The starting design was a helical minibinder of 88 residues, modelled against a Mucilaginibacter protein annotated as a viral A-type inclusion protein, possibly just one domain of it.

The target sequence: MNKLVYIAVSVLMLSACANAKKEEKVLQKEVLDSHEKVMANDEKAMINKMKLDTLIKKADSLKLNKQEAVELSNKLVYADEKMSDWMGKLSLDNSGKNHDDIMKYWEAQKIQVKQIDSMLVDATAQSEAYLQKNVKK

The starting binder: MEIEELIELIEEFYEEIKERLEERPDDKSRRLLRRAKKVKERLDKHKKMAEKIKKKKSGEGDEVVEFFLNLVLKHLFFKLKVIKSEVQ

The binder laid its third helix along the target's helices, from the target's Lys25 and Leu32, past Met39 and Met87, to Lys49. It also reached the target's loop at Leu90 and Leu92, while its second helix touched the target around Ser84 and Gly88. Every verdict on binding here is a prediction from a modelled interface, and the structures too were computed, not measured. Each candidate was built on, and compared with, the best design so far, called the template.

We begin with p.Lys79Gln/p.Glu86Lys, in the binder's third helix. Lys79 had formed a salt bridge with the target's Asp80, and Glu86 another with the target's Lys49, close to its Asp53. The pair was computed to be strongly unfavorable, and no reliable pose emerged. Giving up both bridges while placing a positive charge near the target's Lys49 may have been too much at once.

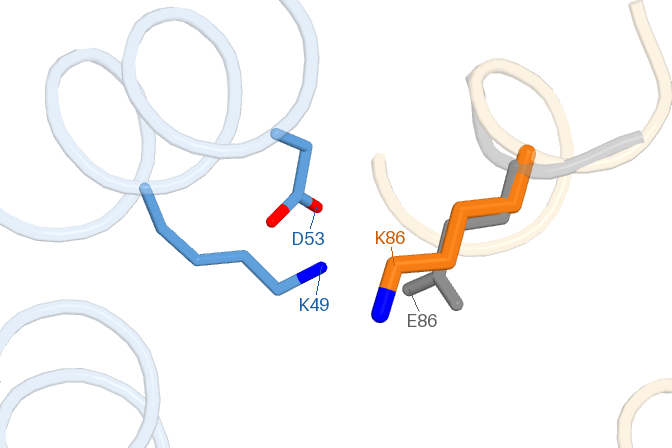
The p.Glu86Lys variant is laid onto the earlier pose beside target Lys49 and Asp53, with the old side chain gray, the new one orange and target residues blue. Each close-up shows one of several predicted models, with close polar atoms joined by dashes; some don't hold up in repeat predictions, and the text doesn't count them.

In p.Phe68Val/p.Ser85Lys, the original phenylalanine had rested on the target's Leu32, Met87, Leu90 and Leu92, while the serine only grazed its Met50. This candidate was expected to reduce affinity. Val68 kept the target's Leu32 and Leu92, and Lys85 settled against Met50. Contact was lost at one site and gained at the other, leaving the responsible edit unclear.

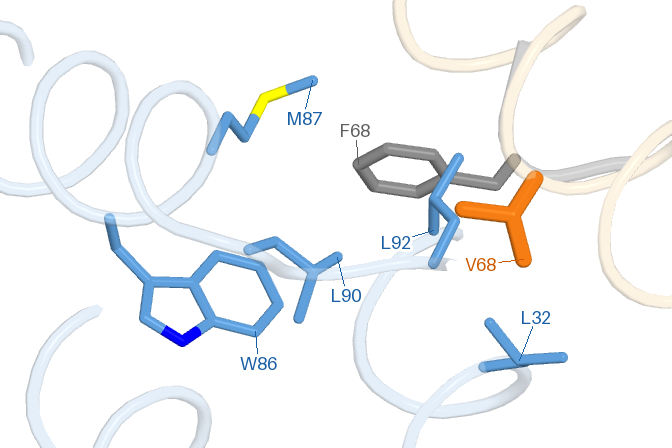
The p.Phe68Val edit is shown with target Leu32, Met87, Leu90 and Leu92.

The candidate p.Phe68Gln/p.Val82Leu replaced the same ring, along with a valine that just brushed the target's Met46. The computed effect was unfavorable. Gln68 still lay against the target's Leu32, Leu90 and Leu92, and Leu82 reached both Met46 and Met50. A polar amide among leucines, with no evident hydrogen-bond partner, was a plausible cost.

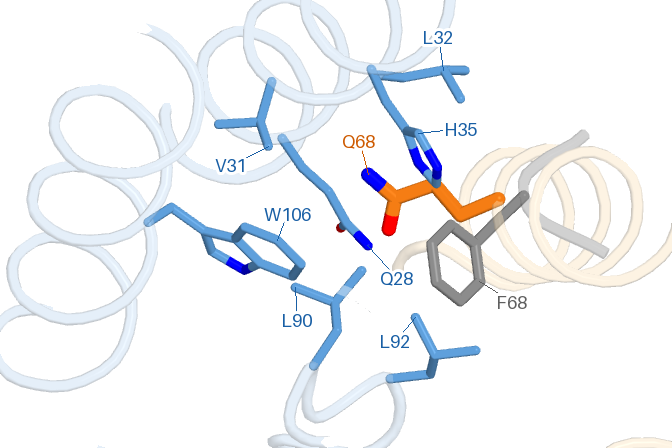
The p.Phe68Gln edit appears among target Leu32, His35, Leu90 and Leu92.

Next, p.Leu71Lys/p.Val82Leu combined that valine edit with the replacement of a leucine lying against the target's His35 and Glu36. It was expected to enhance affinity, and both edits entered the template. Lys71 formed a salt bridge with the target's Glu36, and Leu82 again covered its Met46 and Met50. A lysine can lay its carbon chain along a glutamate while pairing charges, and leucine reaches farther than valine, so either could have helped. Nearby, the binder's Phe68 shifted from the target's Met87 toward His35.

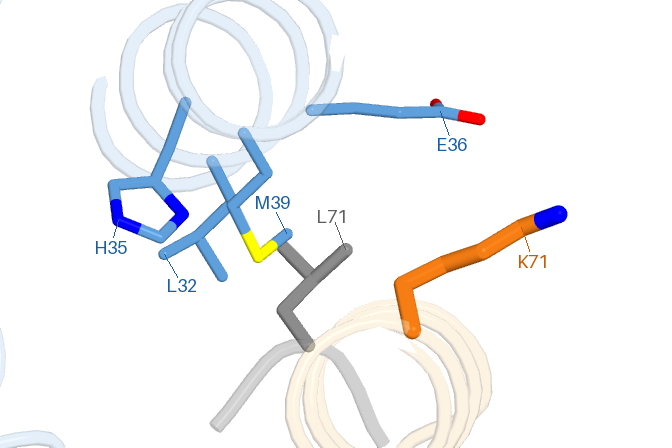
The p.Leu71Lys edit is drawn with target Leu32, His35, Glu36 and Met39.

On this template came p.Asp62Glu/p.Phe68Tyr. Asp62 had been paired with the target's Lys25, and Phe68 now sat among its Leu32, His35, Leu90 and Leu92. A large reduction in affinity was expected, and the model could not place the binder with confidence. The glutamate preserved the charge, so suspicion fell more on tyrosine's added hydroxyl, which might have been crowded or buried without a partner.

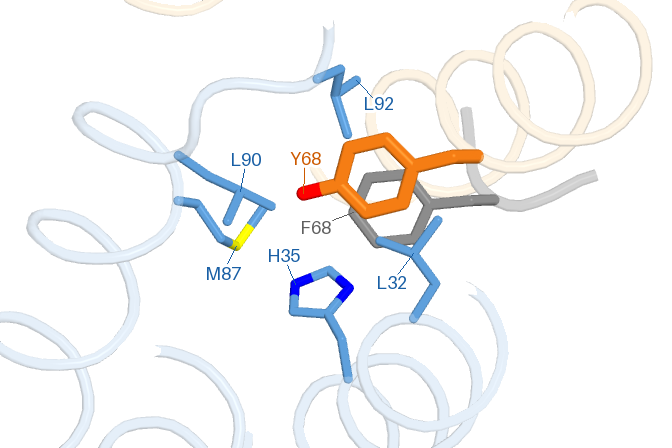
The p.Phe68Tyr edit is shown with target Leu32, His35, Met87, Leu90 and Leu92.

With p.Lys38Glu/p.Lys81Arg, two lysines changed, in the binder's second and third helices, neither in lasting contact with the target. This was computed to be unfavorable. The new residues made no lasting contact either, although the binder's Lys71 stopped lying against the target's Glu36. Repulsion between the new Glu38 and the target's Glu81 was conceivable, but the contacts offered no clear explanation.

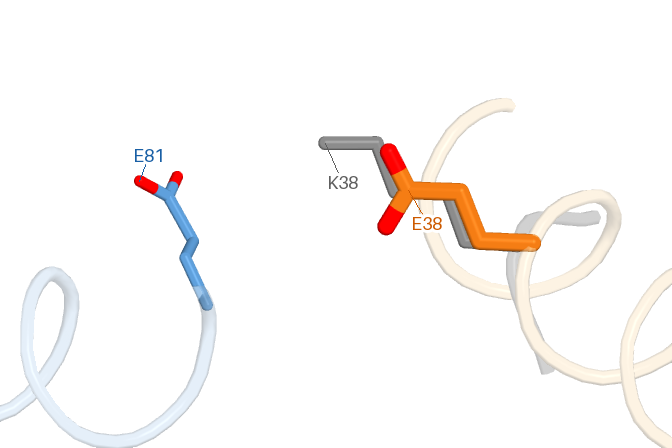
The p.Lys38Glu edit is drawn with target Glu81.

Then p.Phe68Tyr/p.Glu86Leu altered the ring in the target's leucine patch, together with a glutamate that now leaned on the target's Met50. The computation came out strongly unfavorable, without a dependable pose. Tyr68 had now accompanied this result with two different partners, which suggested that the site tolerated it poorly, though it was never tried alone.

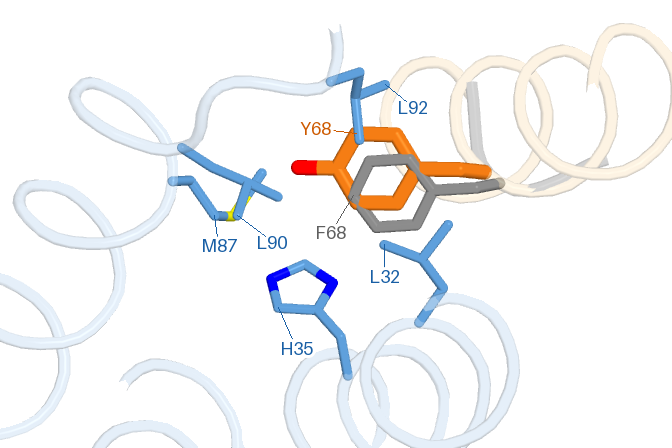
The p.Phe68Tyr variant is laid onto the earlier pose, with target Leu32, His35, Leu90 and Leu92.

The pair p.Lys38Trp/p.Val65Thr replaced a lysine with no regular target contact and a valine that skimmed the target's Gln28 and Leu92. Affinity was expected to fall sharply. No trustworthy pose was found, and the sparse original contacts did not explain why. The bulky tryptophan or the more polar threonine might have disturbed the approach or the binder's own packing.

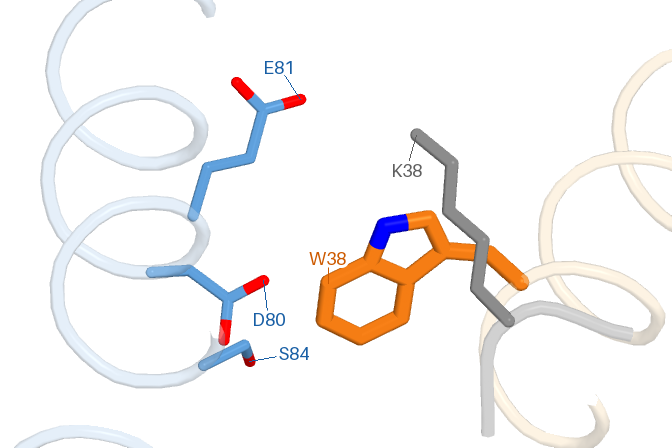
The p.Lys38Trp edit appears with target Asp80, Glu81 and Ser84.

In p.Val72Ile/p.Glu86Ser, the valine had nestled against the target's Met39 and Met87, and the glutamate against its Met50. This candidate was computed to be highly unfavorable. Ile72 retained only the target's Met87, and Ser86 lost regular contact, although the binder's Lys56 gained a hydrogen bond to the target's Ser95. The larger isoleucine may have fitted poorly between the methionines, and serine was probably too short to reach.

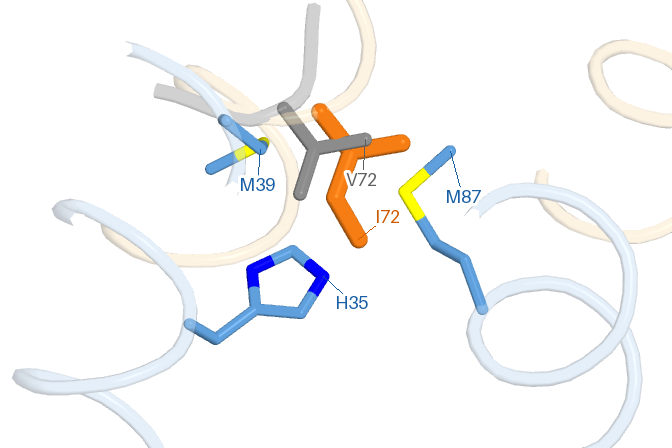
The p.Val72Ile edit is shown with target His35, Met39 and Met87.

The candidate p.Val72Ile/p.Phe78Leu changed that same valine, plus a phenylalanine lying across the target's Glu43 and Ile47. It was expected to reduce affinity greatly, and its pose remained unresolved. Both edits preserved hydrophobic character, so shape was the likelier issue. The shared isoleucine hinted at little spare room at binder position 72, though losing the ring could also have mattered.

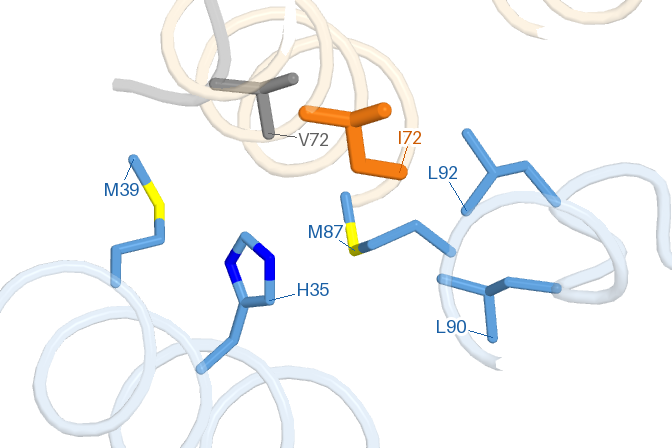
The p.Val72Ile edit is drawn among target His35, Met39, Met87 and Leu90.

We turn to the binder's second helix with p.Arg42Phe/p.His46Tyr. Arg42 had touched the target's Ser84, hydrogen-bonded to its backbone and formed a salt bridge with Asp85, while His46 scarcely reached the target's Met87. The pair was computed to be favorable and was carried forward. Phe42 lay on the target's Ser84 and Gly88, and Tyr46 hydrogen-bonded to the backbone of its Met87. Small residues like serine and glycine leave a helix surface open to a nonpolar side chain, and tyrosine's length probably brought the backbone within reach. Together, these apparently outweighed the lost bridge.

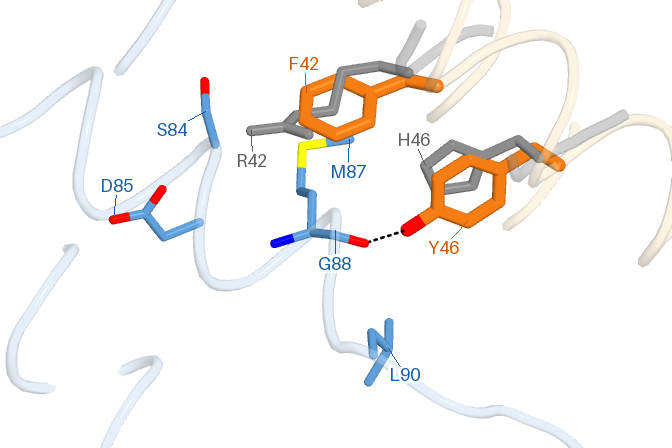
The p.Arg42Phe/p.His46Tyr edits are shown with target Ser84, Asp85, Met87 and Gly88.

From there, p.Phe67Thr/p.Lys79Thr removed a ring resting on the target's Glu36 and a lysine bridging its Asp42 and Asp80. Expected affinity was essentially unchanged, so the template stayed. Neither threonine kept regular contact, while the binder's Lys45 traded packing on the target's Gly88 for a hydrogen bond to the Met87 backbone. The lost contacts seemed dispensable here, perhaps because exposed salt bridges compete with water.

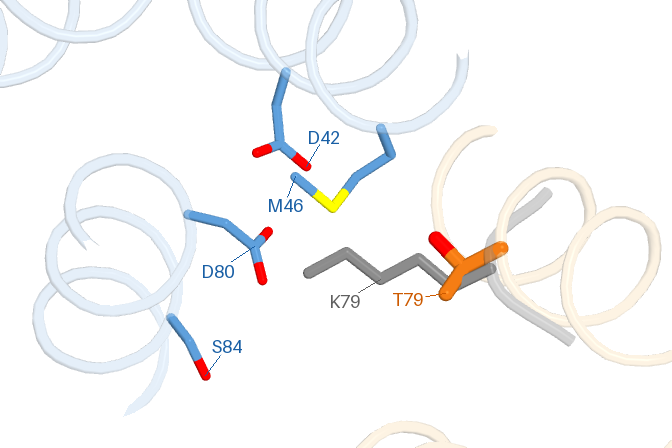
The p.Lys79Thr edit appears with target Asp42, Met46, Asp80 and Ser84.

In p.Leu76Arg/p.Phe78Tyr, the leucine had made only glancing contact with the target's Met87, and the phenylalanine had spanned its Glu43 and Ile47. The result was computed to be strongly unfavorable. Arg76 reached the target's Ser84, while the binder's Phe42 lost both Ser84 and Gly88, and Tyr78 kept Glu43 but lost Ile47. The arginine may have displaced the second helix's contact, compounding the loss at the ring.

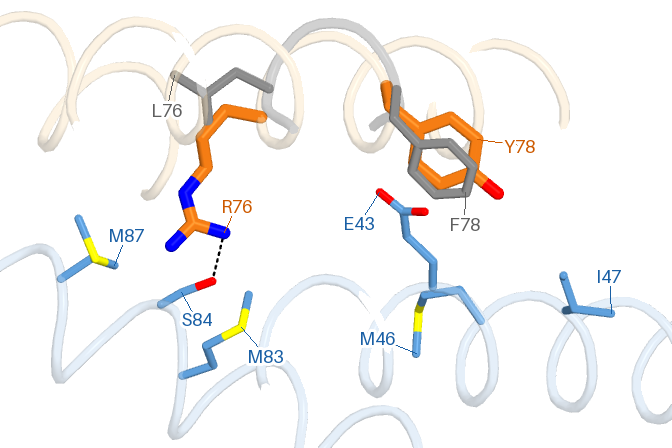
The p.Leu76Arg/p.Phe78Tyr edits are drawn with target Glu43, Ile47, Ser84 and Met87.

Two rings were exchanged in p.Phe67Leu/p.Phe78Ile, the first from against the target's Glu36 and the second from its Glu43 and Ile47. Reduced affinity was expected. Leu67 had no persistent contact, and Ile78 touched only the target's Glu43. Since Phe67 had already been replaced without evident cost, losing the target's Ile47 was the more likely cause.

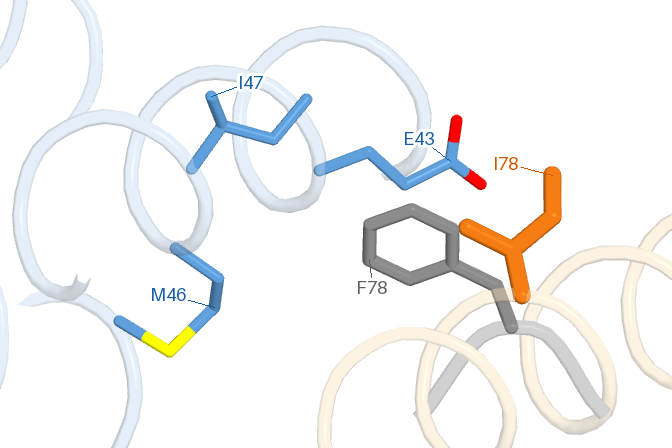
The p.Phe78Ile edit is shown with target Glu43, Met46 and Ile47.

With p.Glu60Lys/p.Phe67Met, the edits fell on a glutamate now at the fringe of the target's Lys25 and on the ring beside its Glu36. The computed effect was neutral, and neither was kept. Both new side chains lacked sustained contact, and the binder's Lys45 lost its hydrogen bond to the target's Gly88 backbone. This edge of the third helix apparently contributed little.

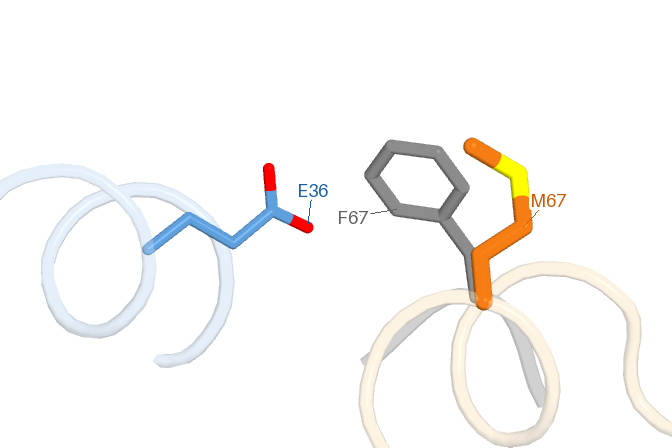
The p.Phe67Met edit appears with target Glu36.

The pair p.Phe68Ala/p.Glu86Gln replaced the ring among the target's Leu32, His35, Leu90 and Leu92, and a glutamate by now only brushing its Met50. No appreciable change in affinity was expected, and the template stood. Ala68 touched just the target's Leu32, but the binder's Val65 and Leu69 closed onto Leu92, and Gln86 lay against Met50. Those gains may have compensated, so a large ring at position 68 did not appear essential.

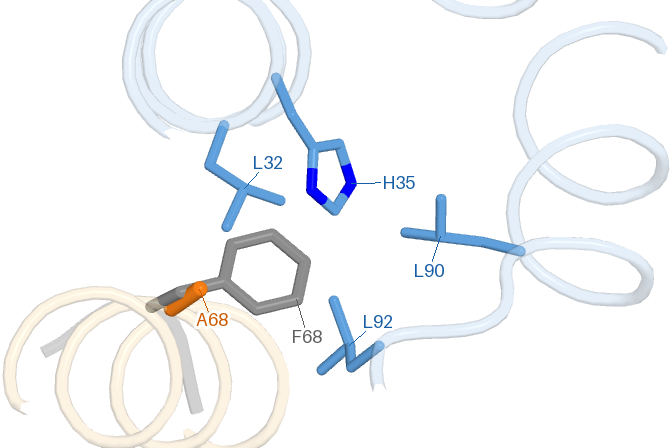
The p.Phe68Ala edit is drawn with target Leu32, His35, Leu90 and Leu92.

Then came p.Phe42Leu/p.Phe68His, changing the ring over the target's Ser84 and Gly88 and the ring in its leucine patch. This candidate was expected to enhance affinity and became the template. Leu42 lay against the target's Ser84 and Met87. His68 nestled against the target's Leu32, His35 and Glu36, hydrogen-bonding to the Leu32 backbone and to the other two, while the binder's Leu69 covered Leu92. Histidine probably suited this border between nonpolar and polar surface because it could both pack and find polar partners, though its share could not be separated from the leucine's.

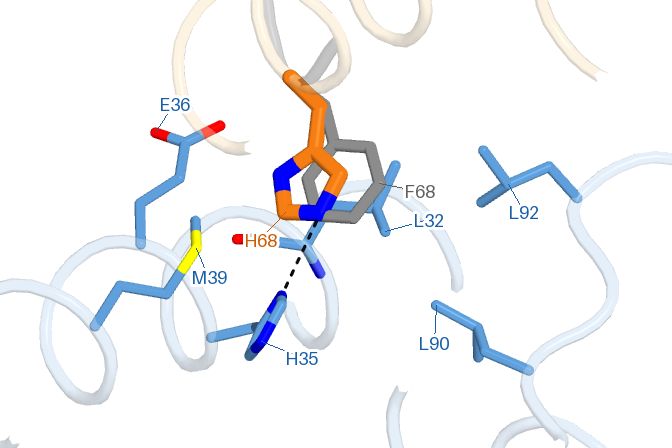
The p.Phe68His edit is shown with target Leu32, His35, Glu36 and Met39.

That design was the best overall. It carried p.Arg42Leu/p.His46Tyr/p.Phe68His/p.Leu71Lys/p.Val82Leu, had a confidently modelled interface, and was computed to be far more favorable than the start.

The final binder: MEIEELIELIEEFYEEIKERLEERPDDKSRRLLRRAKKVKELLDKYKKMAEKIKKKKSGEGDEVVEFHLNKVLKHLFFKLKLIKSEVQ

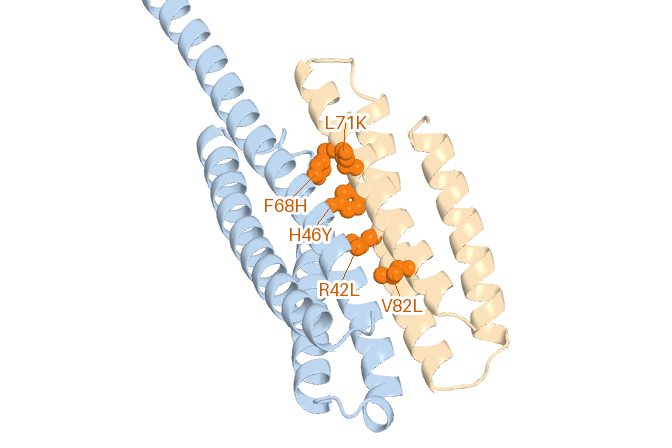
The whole final complex is shown with the target pale blue, the binder pale orange and side chains that differ from the start as orange spheres.

So what did this target want? The predictions favored a closely fitted nonpolar strip on the binder's third helix: compact Val72 on the target's Met39 and Met87, Phe78 reaching its Ile47, and Leu82 across its Met46 and Met50. Alongside, they favored side chains that could both pack and make polar contacts, with binder His68 and Lys71 near the target's Glu36. The binder's His75, never edited, hydrogen-bonded to the target's Asp42 and Glu43. On the second helix, they favored a nonpolar residue at 42 over the target's Ser84, and Tyr46 reaching the backbone of its Met87.

Binder positions 60, 67 and 79 looked more forgiving, at least in some pairings. The predictions argued against tyrosine, valine or glutamine at 68, isoleucine at 72, arginine at 76, and the replacements tried for Phe78 and Lys38. Because every edit came with a partner, these preferences remained inferences, firmest where different pairs pointed the same way.